Engineer: The target is a response regulatory domain-containing protein from Bacteroidota: MDIAKPLDMISAENPDAESPKEKEPVKILLAEDDTEDQELFIDALDEAQIASEVTTVENGQELLDTLRDESQSDPDIIFIDVNMPVKGGKKALEEIKKDDYLRGIPTVMLSTWDHPADIEDTFAKGADLYVQKPNSFNAFVLLLKKVFLLHWAKALLGPVRNLFFVSEKNVGKG

The starting design is a 71-residue minibinder: MSQYMKNAIAGLRGVFDYMEEQGFDPSDGLLEDPKKKKEGRALTKTYYKKNKSKLSKDGKIALNILYEVLQ

Folding the sequences together gives this model.
């Protein structure tokens, strides 16, 4: 006796190859200095079936240099690890949101912490979401699904009140 | 905006419009209130069954994500 499954399972092994349409994956820029965490993030997106192209940078300055490189197209969304020890993610966030052009790019903070002061500080600096990194891969997959759902919902519904902090226990509250 | 994002958002627009047609406000507590999550999940399932042949692959992925998050 099986528990009810999702609405419909889309097999990644059965893409329609007969009439391929041009597909443009979501362009993600990830600022994360730990290569294991970079790989975990990419693997979790793939497991979540979020078609993505991830560019990684390892510090805040590299993040800013990449965003300011006019020869490259802008990402659809930026993820910044607050826990980066050098050229901190909060400083980069502040510079992005001060720039008239860059501030329009959705920016998600990632952290192992849930300190109210850090959450409030990053909200005040203009971050779109603050995500607490979970302890397990499967929790991270679900959390990234929640992040993208919230991002898509904001585009449709306008400001969705109190949906800033996201953790494995709930979906967002400010 | 990437085509994946546009397609996912289009799928969600369809189900949110359907929810509103049924008198359910998707902007009010859908992701937080257990009673609203249960009702929203049921409406998502009904909409998906009625429209899956017309949904893009990316729209189906987005609706499956919504259904899972509303669990």
């Amino acid at each position: 006796m099986d528990i009810a499954k999702p609405l419909d399972m889309i097999s990644a092994e059965n893409p329609d190859a007969e009439s391929p349409k041009e597909k443009e994956p979501v362009k993600i820029l990830l600022a994360e200095d730990d290569t294991e965490d970079q790989e975990l993030f990419i693997d979790a997106l793939d497991e979540a079936q979020i078609a993505s192209e991830v560019t990684t940078v390892e510090n805040g300055q590299e993040l800013l240099d990449t965003l300011r490189d006019e020869s490259q197209s802008d990402p659809d969304i930026i993820f910044i690890d607050v826990n980066m020890p050098v050229k901190g993610g909060k400083k980069a966030l502040e510079e992005i949101k001060k720039d008239d052009y860059l501030r329009g790019i959705p920016t998600v903070m990632l952290s192992t912490w849930d300190h109210p002061a850090d959450i409030e500080d990053t909200f005040a600096k203009g971050a779109d979401l603050y995500v607490q990194k979970p302890n397990s891969f499967n929790a991270f997959v679900l959390l990234l699904k929640k992040v993208f759902l919230l991002h898509w919902a904001k585009a449709l519904l306008g400001p969705v009140r109190n949906l800033f902090f996201v953790s494995e226990k709930n979906v967002g509250k400010g | 905006m990437s085509q994946y994002m546009k397609n996912a958002i289009a799928g969600l627009r369809g189900v949110f419009d359907y929810m509103e047609e049924q008198g359910f406000d998707p902007s009010d507590g859908l992701l937080e209130d257990p009673k609203k999550k249960k009702e929203g999940r049921a409406l998502t399932k009904t909409y998906y069954k009625k429209n899956k042949s017309k949904l893009s692959k990316d729209g189906k992925i987005a609706l499956n994500i919504l259904y899972e998050v509303l669990q």

How does it sit?

Analyst: Every structure and binding verdict here comes from computation rather than experiment. The binder's first helix lies along a hydrophobic stretch of the target formed by Leu149, Trp152, Leu156 and Leu157, while its N-terminal end meets target Glu24 and Val26. Its third helix reaches target Leu142, Lys145 and Leu149, and joins the second in holding the target loop around Leu7.

Engineer: The first round is Thr44→Arg, in helix 2, where threonine grazes target Leu7. Would it outcompete the starting design, our baseline?

Analyst: No, plausibly it would lose. Arginine finds no lasting partner, and nearby binder Lys45 and Tyr48 lose a contact with target Leu7 and a hydrogen bond to target Asp8, respectively. A looser hold on that loop may be responsible.

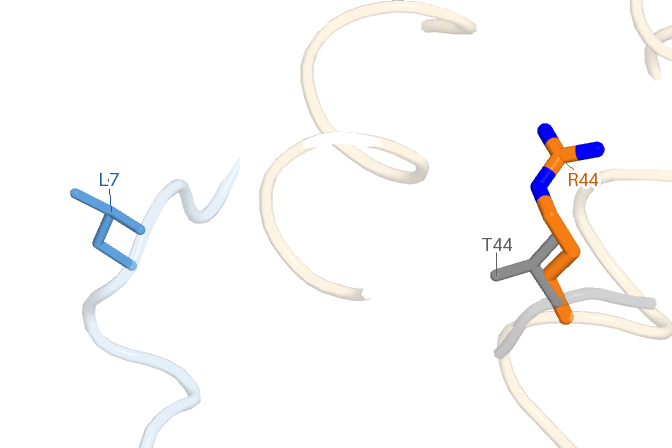
Thr44→Arg beside target Leu7, with the old side chain gray, the new one orange and target residues blue. In every panel, a dashed line is a polar contact in that particular model; some don't hold up in repeat predictions, and the text doesn't count them.

Engineer: Leu12, in helix 1, rests against target Leu149 and Trp152. Does Leu12→Ile undermine the baseline?

Analyst: No, it is predicted to keep pace. Isoleucine retains Trp152 and trades Leu149 for target Leu156, apparently an even hydrophobic exchange. Leucine stays.

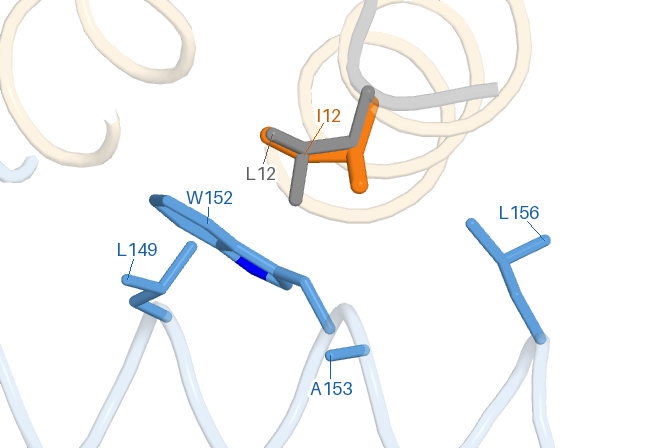
Leu12→Ile among target Leu149, Trp152 and Leu156.

Engineer: Imagine Glu20→Arg, at a helix 1 position with no stable target contact. How would affinity compare?

Analyst: Predicted affinity is higher, so Arg20 joins the baseline. It only brushes target Leu156 and Leu157, which hardly explains the gain. The charge reversal may suit a target that is acidic overall.

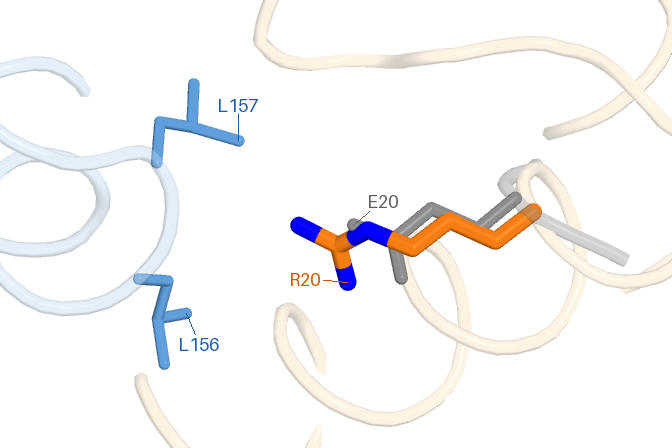
Glu20→Arg near target Leu156 and Leu157.

Engineer: Lys37, in helix 2, also lacks a regular partner. Would Lys37→Arg beat the new baseline?

Analyst: Plausibly not; they look evenly matched. Arginine keeps the charge and likewise stays free of the target, so the interface probably notices little. Lysine stays.

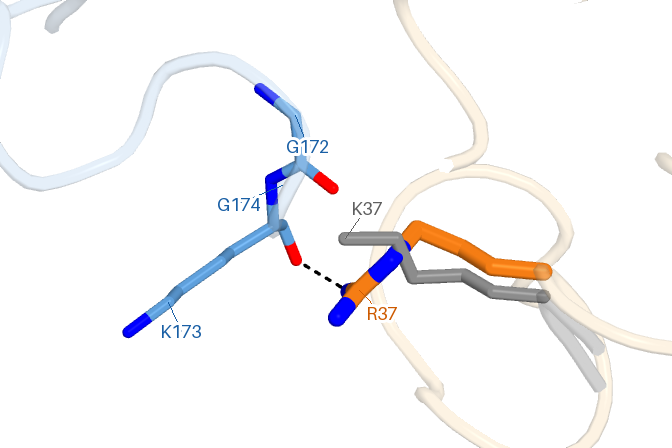
Lys37→Arg with target Gly172, Lys173 and Gly174.

Engineer: Back to Leu12, against target Leu149 and Trp152. Does Leu12→Tyr undermine that fit?

Analyst: Yes, severely, in the prediction. Tyrosine touches both residues, but binder Ala62 and Ile65 lose target Trp152, and binder Tyr4 loses its backbone hydrogen bond to target Glu24. The bulky ring probably crowds a space that accommodates leucine or isoleucine.

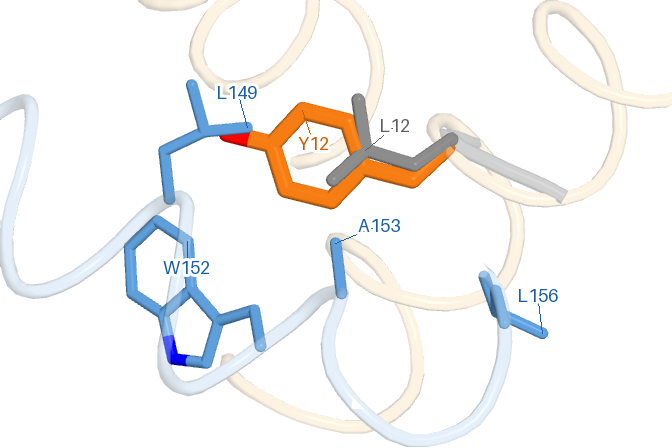
Leu12→Tyr among target Leu149, Trp152 and Leu156.

Engineer: Binder loop residue Glu32 lightly touches target Arg161 and Leu163. What happens to affinity with Glu32→Asp?

Analyst: It is expected to be roughly unchanged. The shorter acid just reaches Arg161, suggesting that the faint Leu163 contact matters little. Glutamate stays.

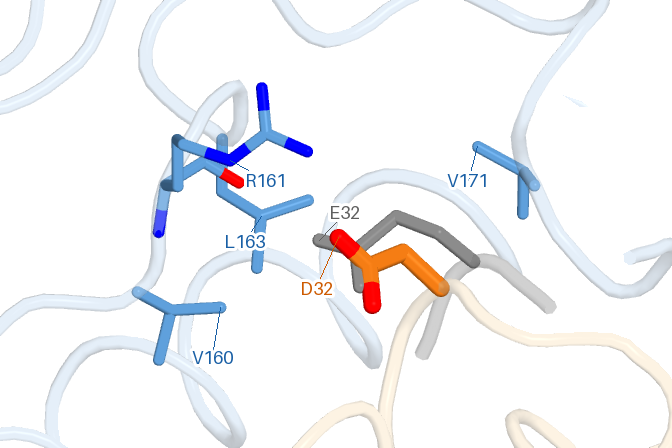
Glu32→Asp near target Arg161 and Leu163.

Engineer: Phe16, in helix 1, covers target Ala153, Leu156 and Leu157. Would Phe16→Leu outcompete the baseline?

Analyst: No, it would likely lose. The new side chain keeps both target leucines but gives up Ala153. The broader ring seems to cover this hydrophobic patch better.

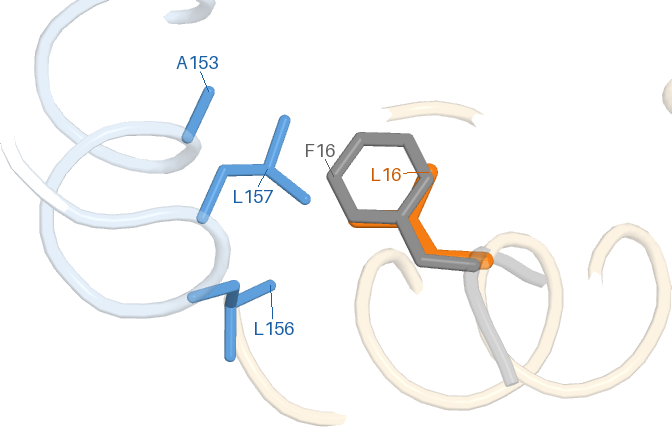
Phe16→Leu facing target Ala153, Leu156 and Leu157.

Engineer: Ser2, in the binder's opening loop, lies against target Glu24 and makes a backbone hydrogen bond to target Asp76. Does Ser2→Tyr undermine that arrangement?

Analyst: Yes, the predicted loss is large. The binder shifts, tyrosine settles on target Ala51, and binder Gln3 and Tyr4 lose their backbone hydrogen bonds to Glu24. The ring may be too big for the original position.

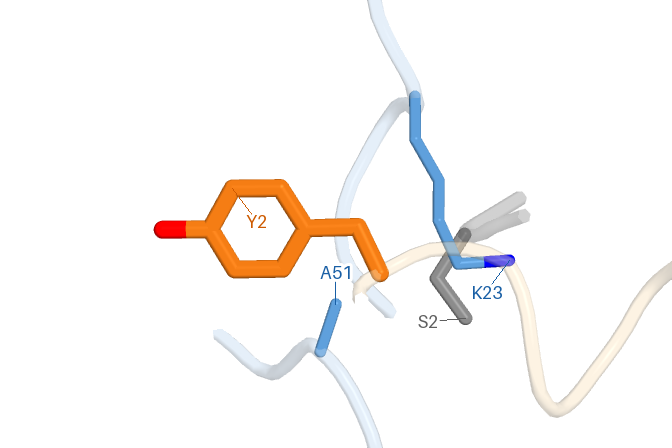
Ser2→Tyr with target Lys23 and Ala51, the old binder overlaid on the new pose.

Engineer: Asn64, in helix 3, touches target Leu7 and hydrogen-bonds to its backbone. How would affinity compare after Asn64→Phe?

Analyst: It is predicted to be lower. Phenylalanine cannot form that bond and meets target Ile3 instead, while binder Tyr48 and Tyr67 both lose Leu7. The amide probably holds the target loop in place for them.

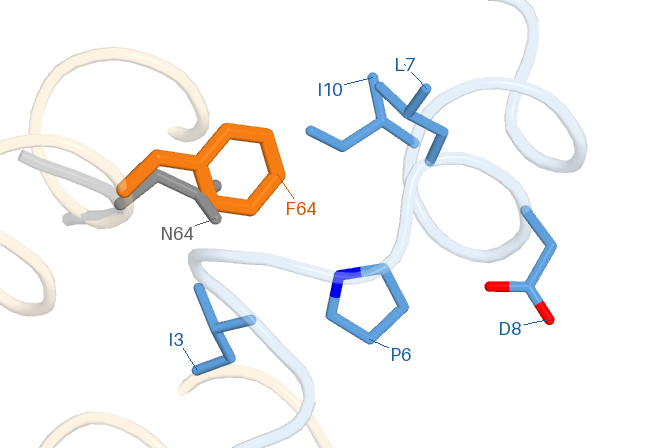
Asn64→Phe beside target Ile3, Leu7 and Asp8.

Engineer: Return to Ser2, next to target Glu24 and Asp76. Would Ser2→Asp outcompete the baseline?

Analyst: No, plausibly it would lose by a wide margin. Aspartate contacts target Glu24, Pro25 and Val26, even bonding to the Val26 backbone, but its negative charge sits near Asp76. Binder Gln3 also loses its bond to Glu24. Repulsion and that loss may outweigh the added contacts.

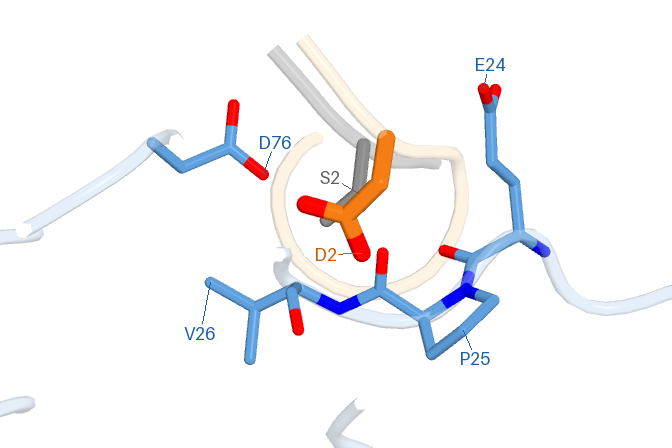
Ser2→Asp among target Glu24, Pro25, Val26 and Asp76.

Engineer: Met5, in helix 1, nestles against target Val26, Asp76, His151 and Trp152. Does Met5→Phe undermine the baseline?

Analyst: Yes, it is predicted to. The ring keeps those partners and adds target Phe148, but binder Tyr4 loses its backbone bond to target Glu24. A rigid, larger side chain may nudge the start of the helix out of place.

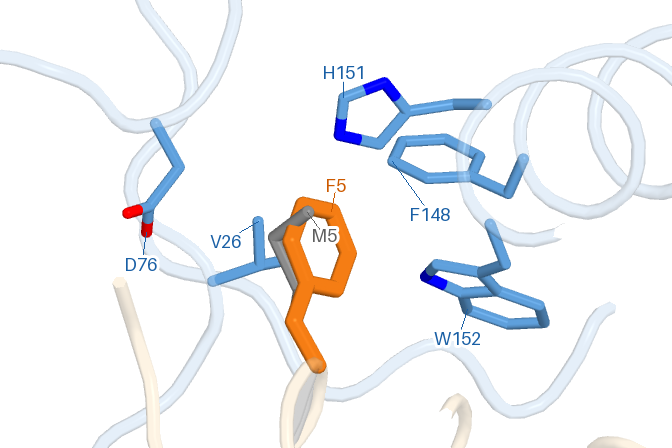
Met5→Phe among target Val26, Phe148, His151 and Trp152.

Engineer: Arg13, also in helix 1, leans on target Leu156. Imagine only Arg13→Val differs. How does affinity compare?

Analyst: Computed affinity is lower. Valine still touches Leu156, so the contacts offer no explanation. Its weaker preference for helices, or the lost positive charge, could contribute.

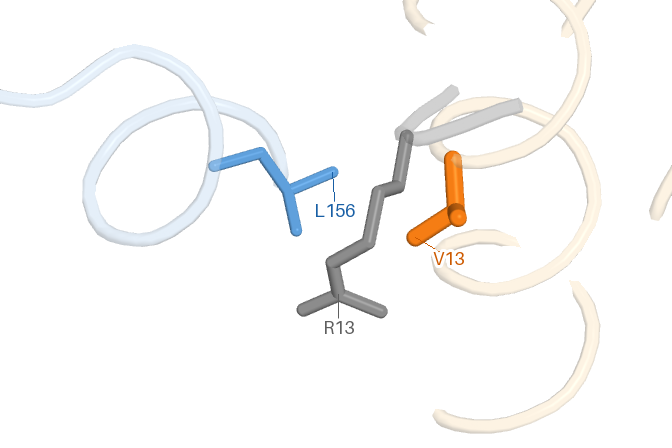
Arg13→Val beside target Leu156.

Engineer: Glu68, in helix 3, lies against target Leu142 and forms a salt bridge with target Lys145. Would Glu68→Gly beat the baseline?

Analyst: No, it is expected to fall far behind. Glycine holds no lasting contact, and the binder adopts a different pose. Glutamate probably anchors this end, though glycine may also weaken the helix.

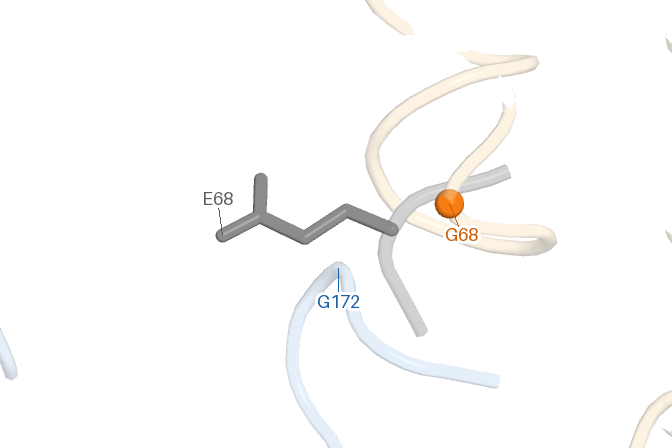
Glu68→Gly with target Gly172, the old binder overlaid on the new pose.

Engineer: Tyr4, in helix 1, touches target Ile50, Ala51 and Trp152, and hydrogen-bonds to the backbones of target Glu24 and Gln49. Does Tyr4→Phe undermine that?

Analyst: No, it is predicted to build on it, and Phe4 enters the baseline. The Gln49 bond goes with the hydroxyl, but the other contacts persist and the ring reaches target Val26. This largely nonpolar site seems to prefer a plain aromatic ring.

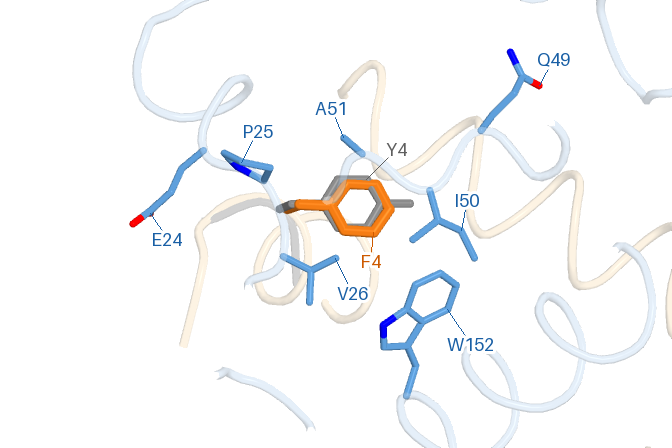
Tyr4→Phe among target Val26, Gln49, Ile50, Ala51 and Trp152.

Engineer: Met5 now touches target Val26, Phe148, His151 and Trp152. How would affinity compare with Met5→Glu?

Analyst: Modelled affinity is higher, and Glu5 is carried forward. It still rests on Val26 and Trp152, and now hydrogen-bonds to His151 and Trp152. Those bonds, which neither methionine nor phenylalanine makes here, apparently outweigh the nearby negative charge of target Asp76.

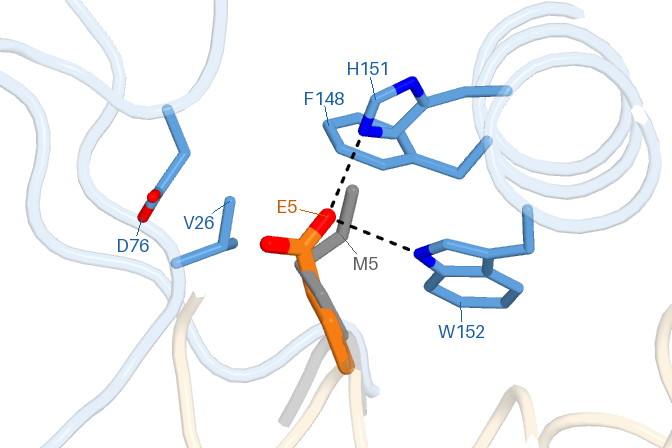
Met5→Glu among target Val26, Asp76, His151 and Trp152.

Engineer: Loop residue Glu32 now sits against target Val160 and Leu163. Would Glu32→Tyr outcompete this baseline?

Analyst: Plausibly not; they look level. Tyrosine keeps Leu163, leaves Val160, and gains packing and a hydrogen bond with target Arg161. With aspartate also neutral in effect, this position seems tolerant. Glutamate stays.

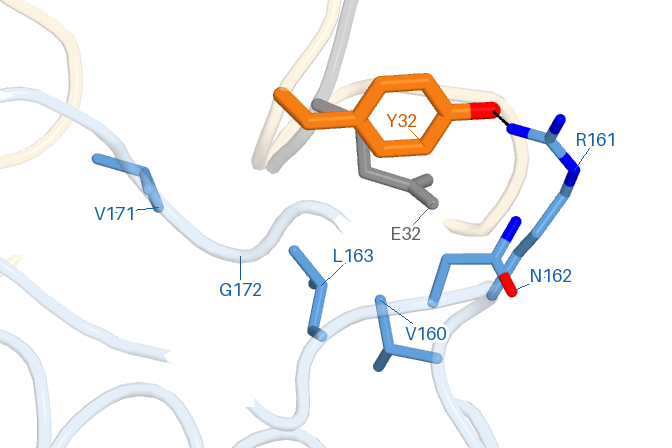
Glu32→Tyr near target Val160, Arg161 and Leu163.

Engineer: Which design comes out best overall?

Analyst: The one carrying Tyr4→Phe + Met5→Glu + Glu20→Arg. It is predicted to bind far better than the start, with a confidently modelled interface: MSQFEKNAIAGLRGVFDYMREQGFDPSDGLLEDPKKKKEGRALTKTYYKKNKSKLSKDGKIALNILYEVLQ

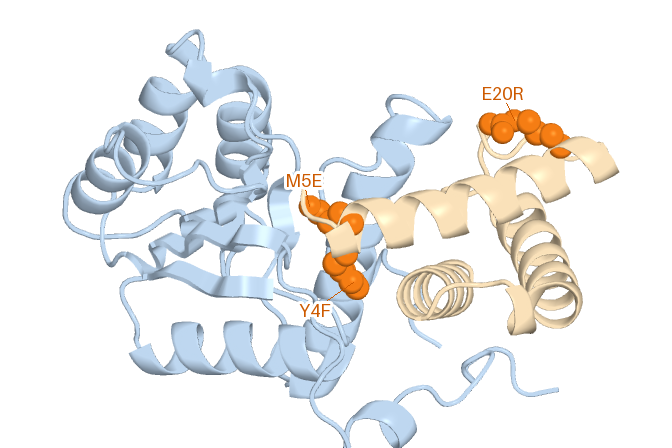
The final complex, with the target pale blue, the binder pale orange and the side chains from Tyr4→Phe + Met5→Glu + Glu20→Arg as orange spheres.

Engineer: What does this target want from a binder?

Analyst: The predictions favor a hydrophobic helix face along target Leu149, Trp152, Leu156 and Leu157, with phenylalanine at binder positions 4 and 16 and leucine or isoleucine at 12. Around it they favor well-placed polar groups: binder Glu5 for target His151 and Trp152, binder Asn64 for the backbone of target Leu7, and binder Glu68 for target Lys145. Arginine is preferred at binder positions 13 and 20, for less clear reasons, while 32 and 37 tolerate the changes tried.

They also favor a small, uncharged residue at binder position 2, and intact backbone hydrogen bonding between the start of helix 1 and target Glu24. The things to avoid in the binder are bulk or negative charge at 2, aromatic rings at 5, 12 and 64, arginine at 44, and trimming the side chains at 13, 16 or 68.